The starting design is a 119-residue nanobody, modelled with all three CDR loops against the helices of its target, an ANTAR domain-containing protein from Actinomycetes. Every structure and binding outcome described here comes from computational prediction, not measurement.

Target sequence: MTVLLDDAVTSALSHIRTGSPEHVREDLREALTSTGPVPREAIAYVEAADEHLAYGEVMEARMLLTVAHRLLAPSPLQPAAVQPAVVLPTQVSPPTTPIRV

Starting nanobody: QVKLQESGGGLVQPGESLTLSCAVSVRISASWVVGWYRQAPGKQREMVASIFGRSLINYLDSVKGRFTVSRDNTKNTVKLQMNSLKPEDTAIYYCNANHPLPGIRADYWGQGTQVTVSS

Backbone model:
């Protein structure tokens, strides 16, 4: 039986506040091992969410799964990609805080 | 406040190897995009390698097959293994960590470490 990643992410979002984090994590991991062709970025967001769930960080996991869900939706547009060079920050200030003596 | 500190730069001959290391002052989870940029004199800063999650790794085309980026979350470090170095790789190398989510948007840079490859 193949578990689609989109179905697993949707189910996780439904259960993440009321279910056991371990059950949510198990479902996500199972889907990751059996996933078909999906955007690489969606996989990365699900992996990140799984790590946050391991630390009990449910709010962070929900935000990441929400992005994964969007990336897995039927795409009339190209998938959003995380491109560090393209998404260079608007605030680049390496020495940003006072140095203490 | 997150601090990034690069180390491992230096002067080497063409064909040699260097390993850059970046120490991060706090835990950076898999939800952060971490990686390496470089800037040569008179050039714009360019992405060299990045990691997001466990499996999304990107490289600048000119370094593919020669450079390897990795992260060790238990030691809060990001490394760049640079093999088969060429004079064209001469630059200041910067460690970067940024968060891709719009509501969090954080971006941190190290001070840079010089890599010089001379004949």
């Amino acid at each position: 039986m193949t578990v689609l990643l989109d179905d697993a992410v949707t189910s996780a979002l439904s259960h993440i506040r009321t279910g056991s984090p371990e059950h949510v994590r198990e479902d996500l991991r199972e889907a990751l091992t059996s996933t078909g062709p999906v955007p690489r970025e969606a996989i990365a967001y699900v992996e990140a969410a799984d790590e946050h769930l391991a630390y009990g960080e449910v709010m962070e996991a929900r935000m990441l799964l929400t992005v994964a869900h969007r990336l897995l939706a039927p795409s009339p547009l190209q998938p959003a990609a995380v491109q560090p060079a393209v998404v260079l920050p608007t605030q680049v200030s390496p020495p940003t805080t006072p140095i203490r003596v | 406040q997150v601090k990034l500190q690069e180390s491992g730069g230096g002067l080497v001959q063409p064909g040699e190897s260097l390993t850059l290391s970046c120490a991060v002052s706090v835990r950076i989870s898999a939800s952060w995009v971490v990686g390496w940029y470089r800037q040569a004199p008179g050039k714009q800063r360019e992405m060299v390698a990045s990691i997001f999650g466990r499996s999304l790794i990107n490289y600048l085309d000119s370094v593919k097959g020669r450079f390897t980026v990795s992260r060790d979350n238990t030691k809060n470090t990001v490394k760049l293994q640079m093999n088969s170095l060429k004079p064209e790789d001469t630059a200041i190398y910067y460690c970067n960590a940024n968060h891709p989510l719009p509501g969090i948007r954080a971006d941190y840079w190290g001070q840079g470490t010089q890599v010089t490859v001379s004949s």

Numbering runs sequentially along each chain and follows no antibody scheme. In the binder's CDR1, R27 lies against target Y55 and forms a salt bridge with E57. Binder S29 and S31 hydrogen-bond to target H52, with S31 also touching L64, while binder A30 meets target A48 and makes a backbone hydrogen bond to E51. In CDR2, F52 covers target A44 and Y45, R54 and S55 engage target E47, and L56 rests on target R40, E41 and A44. From CDR3, L101 and I104 share target M63, and L101 also reaches L64.

## Step 1: Positions 27 and 50

After R27->D + S50->A, the binder shows a predicted loss in affinity relative to the starting design. The variant cannot be placed reliably on the target. Binder S50 has no steady contact to lose, so suspicion falls on position 27, where aspartate would face target E57 with a like charge, although the paired swaps leave this unproven.

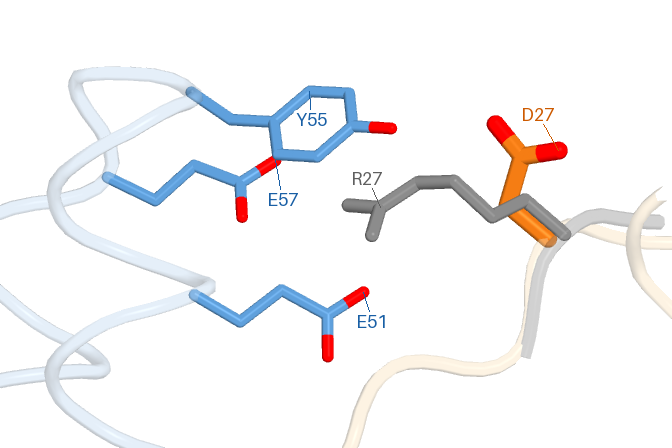
R27->D laid onto the earlier pose near target E51, Y55 and E57, with the old side chain gray, the new one orange and target residues blue. These views use one predicted model apiece and draw its polar contacts as dashes; the text follows the consensus of the predictions, so the two can differ.

## Step 2: Position 30

Swap in A30->K and the nanobody ends up a weaker binder in the prediction, with no dependable docking geometry. The alanine sits directly against target A48 while bonding through the backbone to E51. Lysine might seem suited to the nearby glutamates, but it probably lacks room so close to the helix.

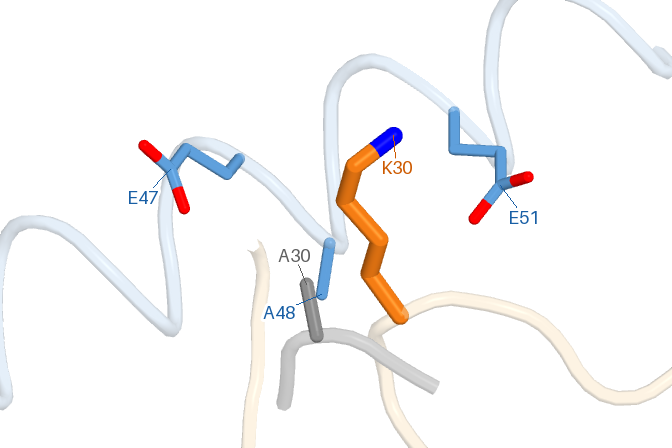
A30->K beside target E47, A48 and E51.

## Step 3: Positions 31 and 52

For the binder carrying S31->N + F52->N, computed association is disfavored relative to the running best. Its placement becomes uncertain. Asparagine at 52 gives up the ring that covers target A44 and Y45, and at 31 it adds bulk beside target H52 and L64. Either could be responsible.

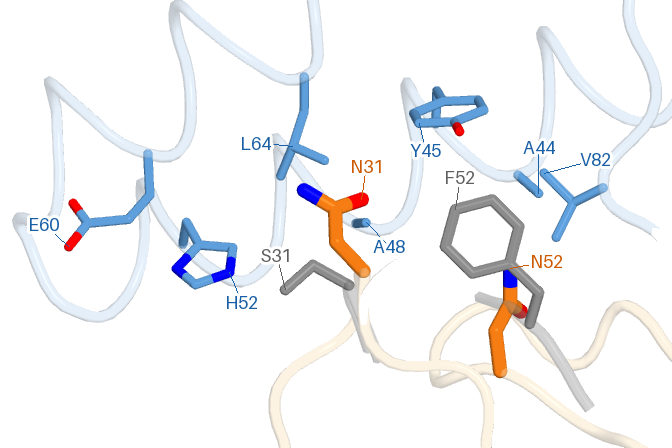
S31->N + F52->N on the earlier pose, with target A44, Y45, A48, H52 and L64.

## Step 4: Positions 29 and 53

The predicted consequence of S29->H + G53->R for complex formation is a loss, and no trustworthy arrangement emerges. Binder G53 only grazes target A44 and E47, but the gap there may be too small for arginine. Histidine at 29 also removes the hydroxyl that bonds to target H52.

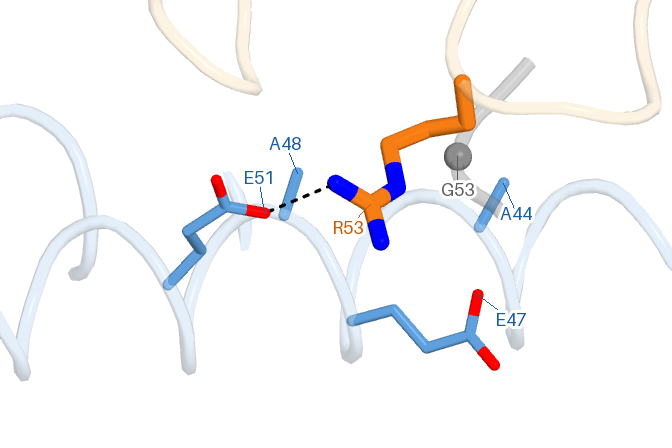
G53->R among target A44, E47, A48 and E51.

## Step 5: Positions 33 and 52

Variant V33->F + F52->R, modelled against the target, loses affinity. Its contacts are too uncertain to read. Binder V33 has no regular partner beforehand, whereas F52 occupies the largely nonpolar surface of target A44 and Y45. A charged group plausibly suits that surface poorly, though new bulk at 33 may contribute.

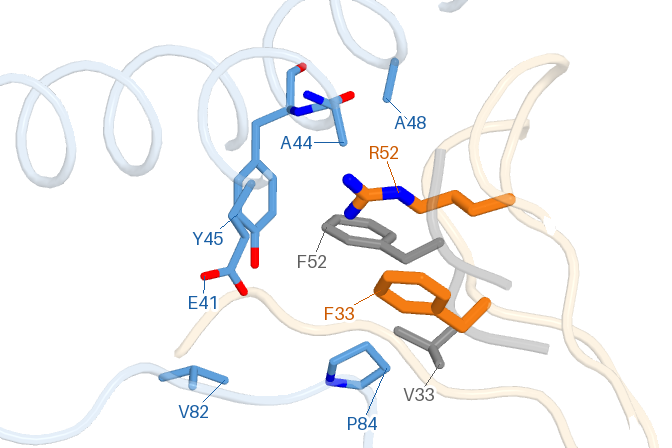
V33->F + F52->R with target E41, A44, Y45, A48, V82 and P84.

## Step 6: Positions 29 and 52

In the presence of S29->R + F52->E, predicted binding appears diminished, again without a well-defined complex. The serine that bonds to target H52 is gone, and a carboxylate replaces the ring beside a helix already bearing E41 and E47. Lost nonpolar contact and repulsion are both possible causes. The starting design remains the running best.

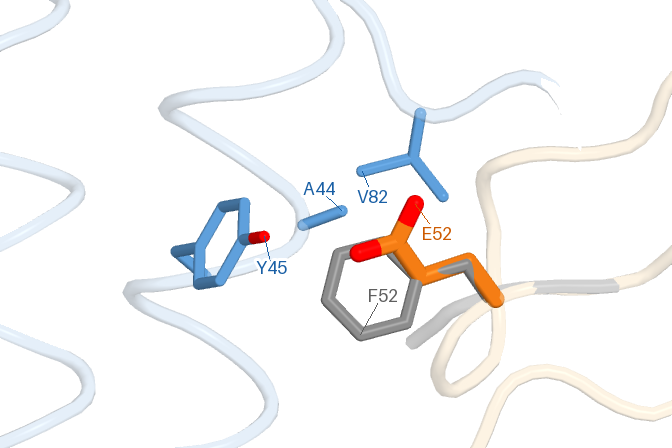
F52->E superposed on the earlier pose, near target A44, Y45 and V82.

## Step 7: Positions 30 and 104

After A30->G + I104->L, the binder shows a computed gain in affinity and becomes the running best. Glycine gives up the contact with target A48 but keeps the backbone bond to E51, and leucine meets target M63 as isoleucine does. The nanobody shifts, bringing its Y37 against target V92. The benefit may lie in this reseating, which cannot be assigned to either swap alone.

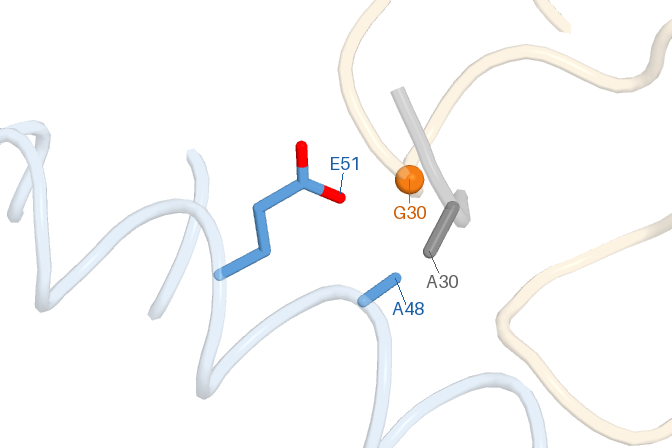
A30->G next to target A48 and E51.

## Step 8: Position 53

Swap in G53->A and the nanobody is predicted to end up a stronger binder, so the swap is kept. Where glycine merely brushes target A44 and E47, alanine nestles against A44 and A48, one helical turn apart. Elsewhere, binder V33 and F52 pick up target V86, and binder P100 meets A85. A methyl group seems to fill a shallow hollow that the arginine of step 4 would overfill.

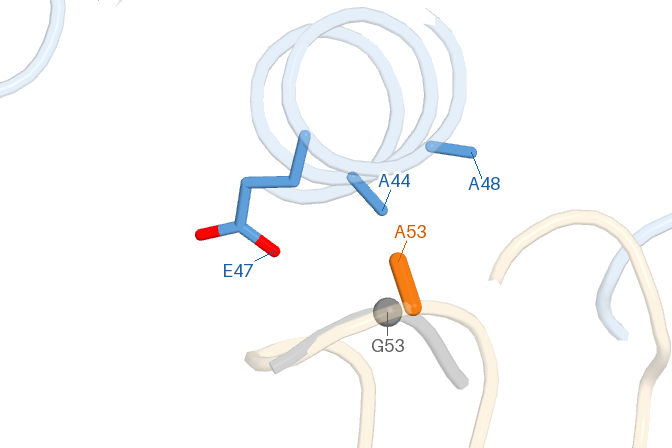
G53->A facing target A44, E47 and A48.

## Step 9: Position 30

For the binder carrying G30->A, modelled association is about on par with the running best. The restored alanine touches target A48 and E51 and retains the backbone bond. Binder W109 gains target P95, while contacts with target V86 and V92 lapse. Either small residue apparently serves, which suggests that glycine alone does not account for step 7. The running best keeps G30.

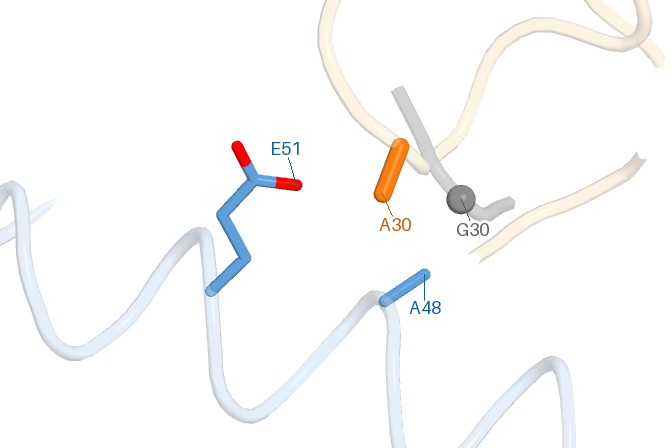
G30->A alongside target A48 and E51.

## Step 10: Positions 30 and 101

For G30->K + L101->Y, the expected consequence for complex formation is a large loss. The model finds no reliable seat for the variant. Lysine at 30 is already unfavorable by itself in step 2, and tyrosine may add a second misfit by putting a broad, polar-tipped ring where leucine lies against target M63 and L64.

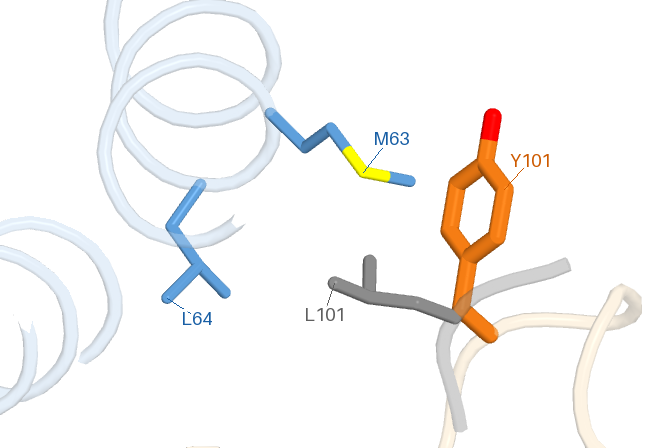
L101->Y overlaid on the earlier pose, with target M63 and L64.

## Step 11: Positions 29 and 55

Variant S29->N + S55->Q shows a large loss in predicted affinity. Binder residue 29 abandons its hydrogen bond to target H52 and leans on E51 instead. At 55, glutamine only skims target E47, which serine holds through both backbone and side chain. Binder A53 also loses target A48, and the contacts with target V86 disappear. The longer amides probably cannot reproduce the close bonding geometry of serine at one or both sites.

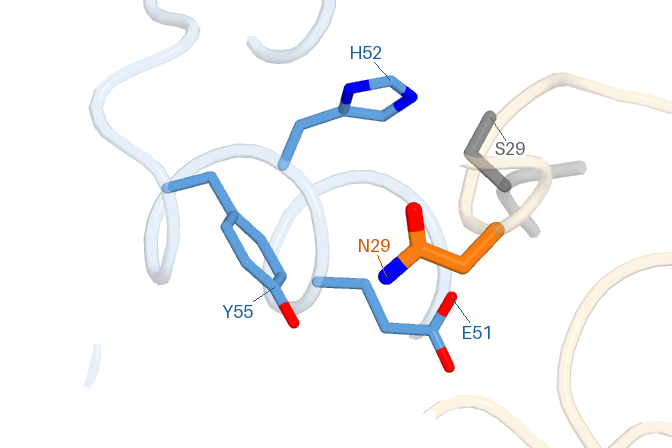
S29->N near target E51, H52 and Y55.

## Step 12: Positions 100 and 102

In the presence of P100->L + P102->G, computed binding appears enhanced, and both swaps are carried forward. Binder residue 100 trades target A85 for Y45, whose ring offers leucine a good nonpolar surface. Position 102 has no lasting contact before or after.

As the nanobody resettles, its S31 adds a backbone bond to target H52, A53 reaches target E47 and L101 reaches target E60, while target V86 is released. The leucine may help directly, or removing two prolines may free CDR3 to fit the helices.

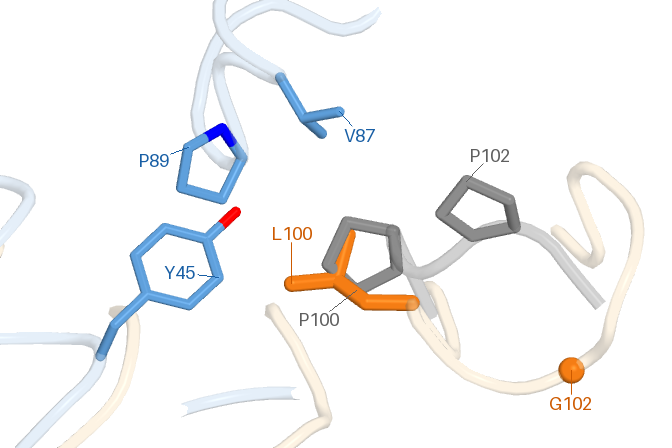
P100->L + P102->G, with the old binder laid onto the new pose, near target Y45, V87 and P89.

## Step 13: Positions 54 and 101

After R54->M + L101->V, the binder is expected to lose affinity relative to the running best. The pose moves, and methionine keeps the backbone bond to target E47 but lacks arginine's further contact and complementary charge. Valine still touches target E60, M63 and L64. The clearer change is thus at 54, although the shorter valine may also fill its site less well.

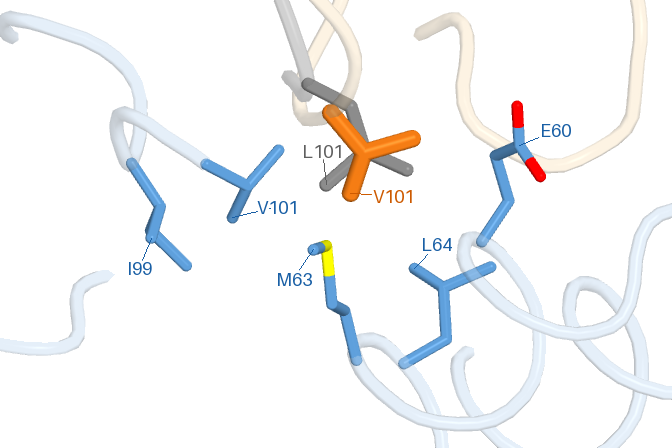
Binder L101->V with the target's E60, M63, L64, I99 and its own V101.

## Step 14: Positions 31 and 34

Swap in S31->A + V34->L and the model yields a stronger binder, which becomes the running best. Alanine forfeits the side-chain hydrogen bond to target H52 but preserves the backbone bond and the contact with target L64. Residue 34 makes no steady target contact in either form, and the pose shifts. Alanine may suit the nonpolar L64 better, or leucine may adjust the loop from within, but the contacts do not settle the cause.

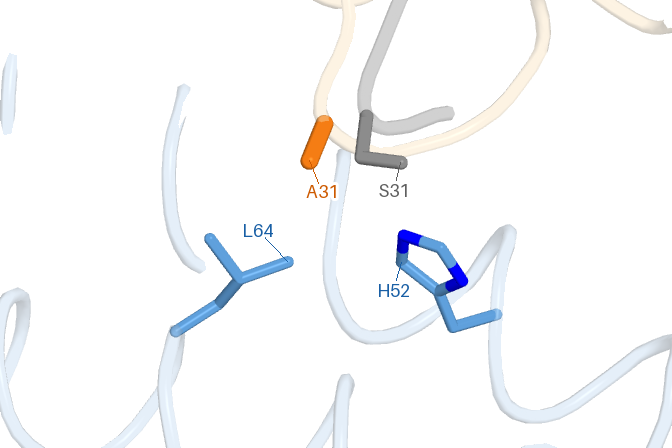
S31->A beside target H52 and L64.

## Step 15: Positions 52 and 57

For the binder carrying F52->Y + I57->R, predicted association is strongly disfavored relative to the running best. Tyrosine retains target A44, Y45 and A48 and adds L88, while residue 57 keeps its backbone bond to target R40. In the altered pose, binder L100 also gains target V86. These contacts do not explain the loss. Burying a hydroxyl and bringing a positive charge near R40 are possible hidden costs.

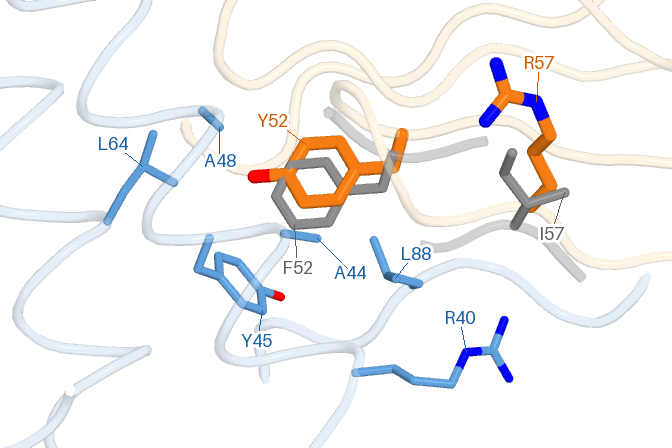
F52->Y + I57->R with target R40, A44, Y45, A48, L64 and L88.

## Step 16: Positions 30 and 101

The computed effect of G30->N + L101->Y on complex formation is a large loss. Asparagine loses the backbone bond to target E51, and tyrosine leaves target M63 and L64, keeping only a glancing contact with E60. As the binder moves, its A31 slides from target H52 and L64 to A48 and E51, and its R27 parts from target E57. As in step 10, enlarging both residues seems incompatible with the close fit.

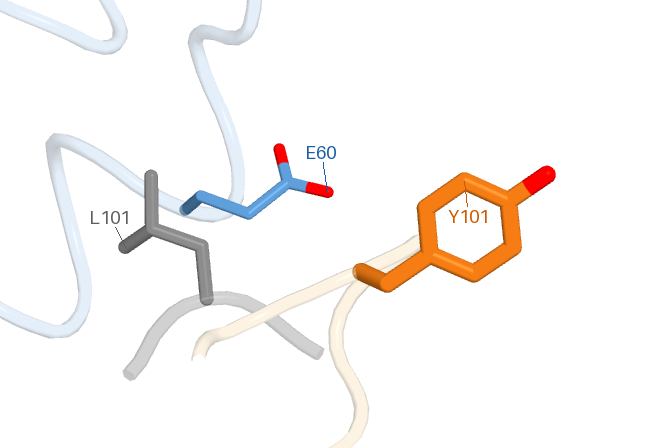
L101->Y near target E60, with the old binder superposed on the new pose.

## Step 17: Positions 33 and 98

Variant V33->F + N98->Y, modelled against the target, shows essentially no change in affinity and is not kept. Neither original residue has a steady partner. With a shift in pose, binder F33 meets target P94 and binder Y98 meets target V92. Both partners lie in a proline-rich loop region, where added contact may be worth little if the chain is mobile.

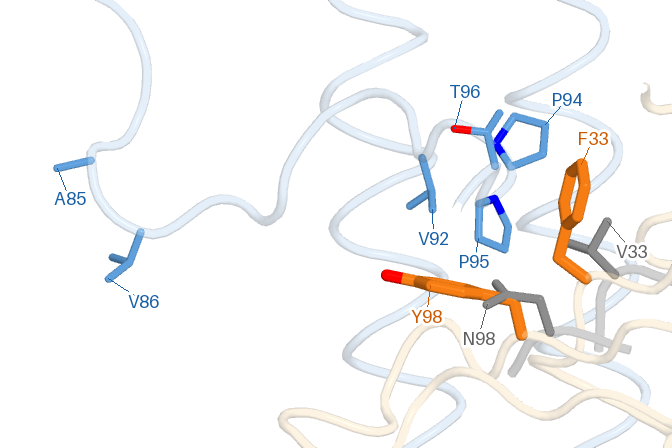
V33->F + N98->Y with target A85, V86, V92, P94, P95 and T96.

## Step 18: Positions 100 and 101

In the presence of L100->V + L101->N, binding appears diminished in the prediction. The binder repositions, and valine loses target Y45, making only faint contact with L64 and V86. Asparagine holds target M63 but lets go of E60 and L64. The two leucines probably supply a nonpolar reach that the shorter valine and polar asparagine together cannot match.

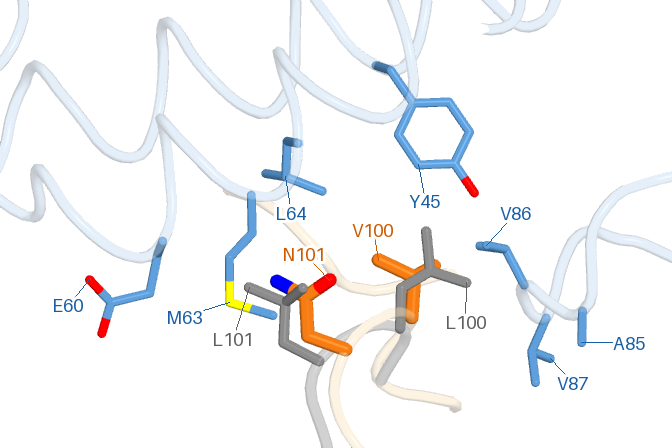
L100->V + L101->N amid target Y45, E60, M63, L64 and V86.

## Step 19: Positions 27 and 52

After R27->K + F52->N, the binder shows a large predicted loss in affinity, and its position on the target is unresolved. Lysine preserves the charge that pairs with target E57 but lacks arginine's flat group to lay against Y55. Asparagine removes the ring spanning target A44, Y45 and A48. That is the more drastic change and, given step 3, the likelier cause.

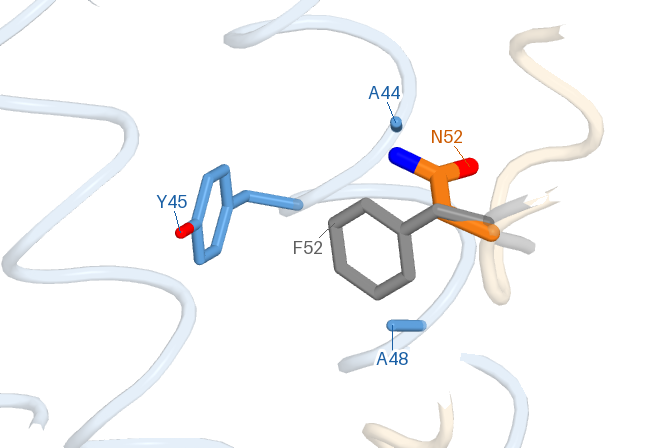
F52->N placed on the earlier pose, with target A44, Y45 and A48.

## What the target asks of a binder

The best design overall is that of step 14, carrying A30->G + S31->A + V34->L + G53->A + P100->L + P102->G + I104->L. It is predicted to bind far better than the start, and its interface is modelled with confidence.

Final nanobody: QVKLQESGGGLVQPGESLTLSCAVSVRISGAWVLGWYRQAPGKQREMVASIFARSLINYLDSVKGRFTVSRDNTKNTVKLQMNSLKPEDTAIYYCNANHLLGGLRADYWGQGTQVTVSS

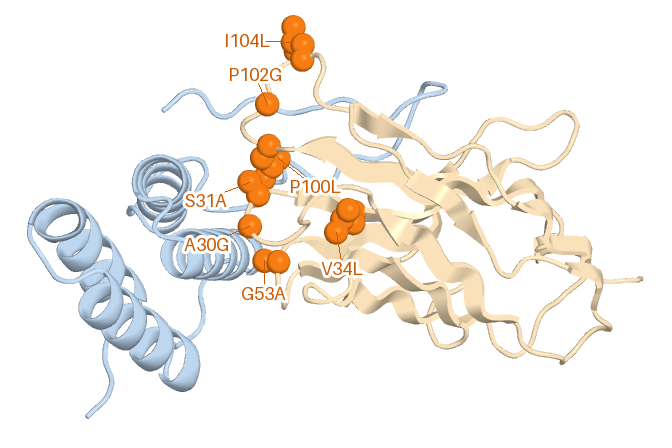
The final complex, with the target pale blue, the binder pale orange and side chains that differ from the start as orange spheres.

The predictions favor small binder residues where the loops press against the helices: glycine or alanine at 30, and alanine at 31 and 53. Only A53, between target A44 and A48, has a benefit shown in isolation. Around these they favor nonpolar side chains, with F52 across target A44, Y45 and A48, L100 on target Y45, and L101 on target E60, M63 and L64.

The favored polar contacts complement an acidic surface. Binder R27, R54 and framework R71 form salt bridges with target E57, E47 and E51, respectively. Binder S55 also bonds to E47, binder S29 rests against E51, and binder L56, I57 and N58 gather around target R40.

The predictions disfavor lysine at 30 and, on the evidence of paired swaps, bulk at 29, 53 or 55, loss of arginine at 27 or 54, and replacement of F52 or L101, even by similar residues. Extra contacts with the target's proline-rich tail bring no consistent advantage, and the designs expected to bind best keep a close fit to the helices.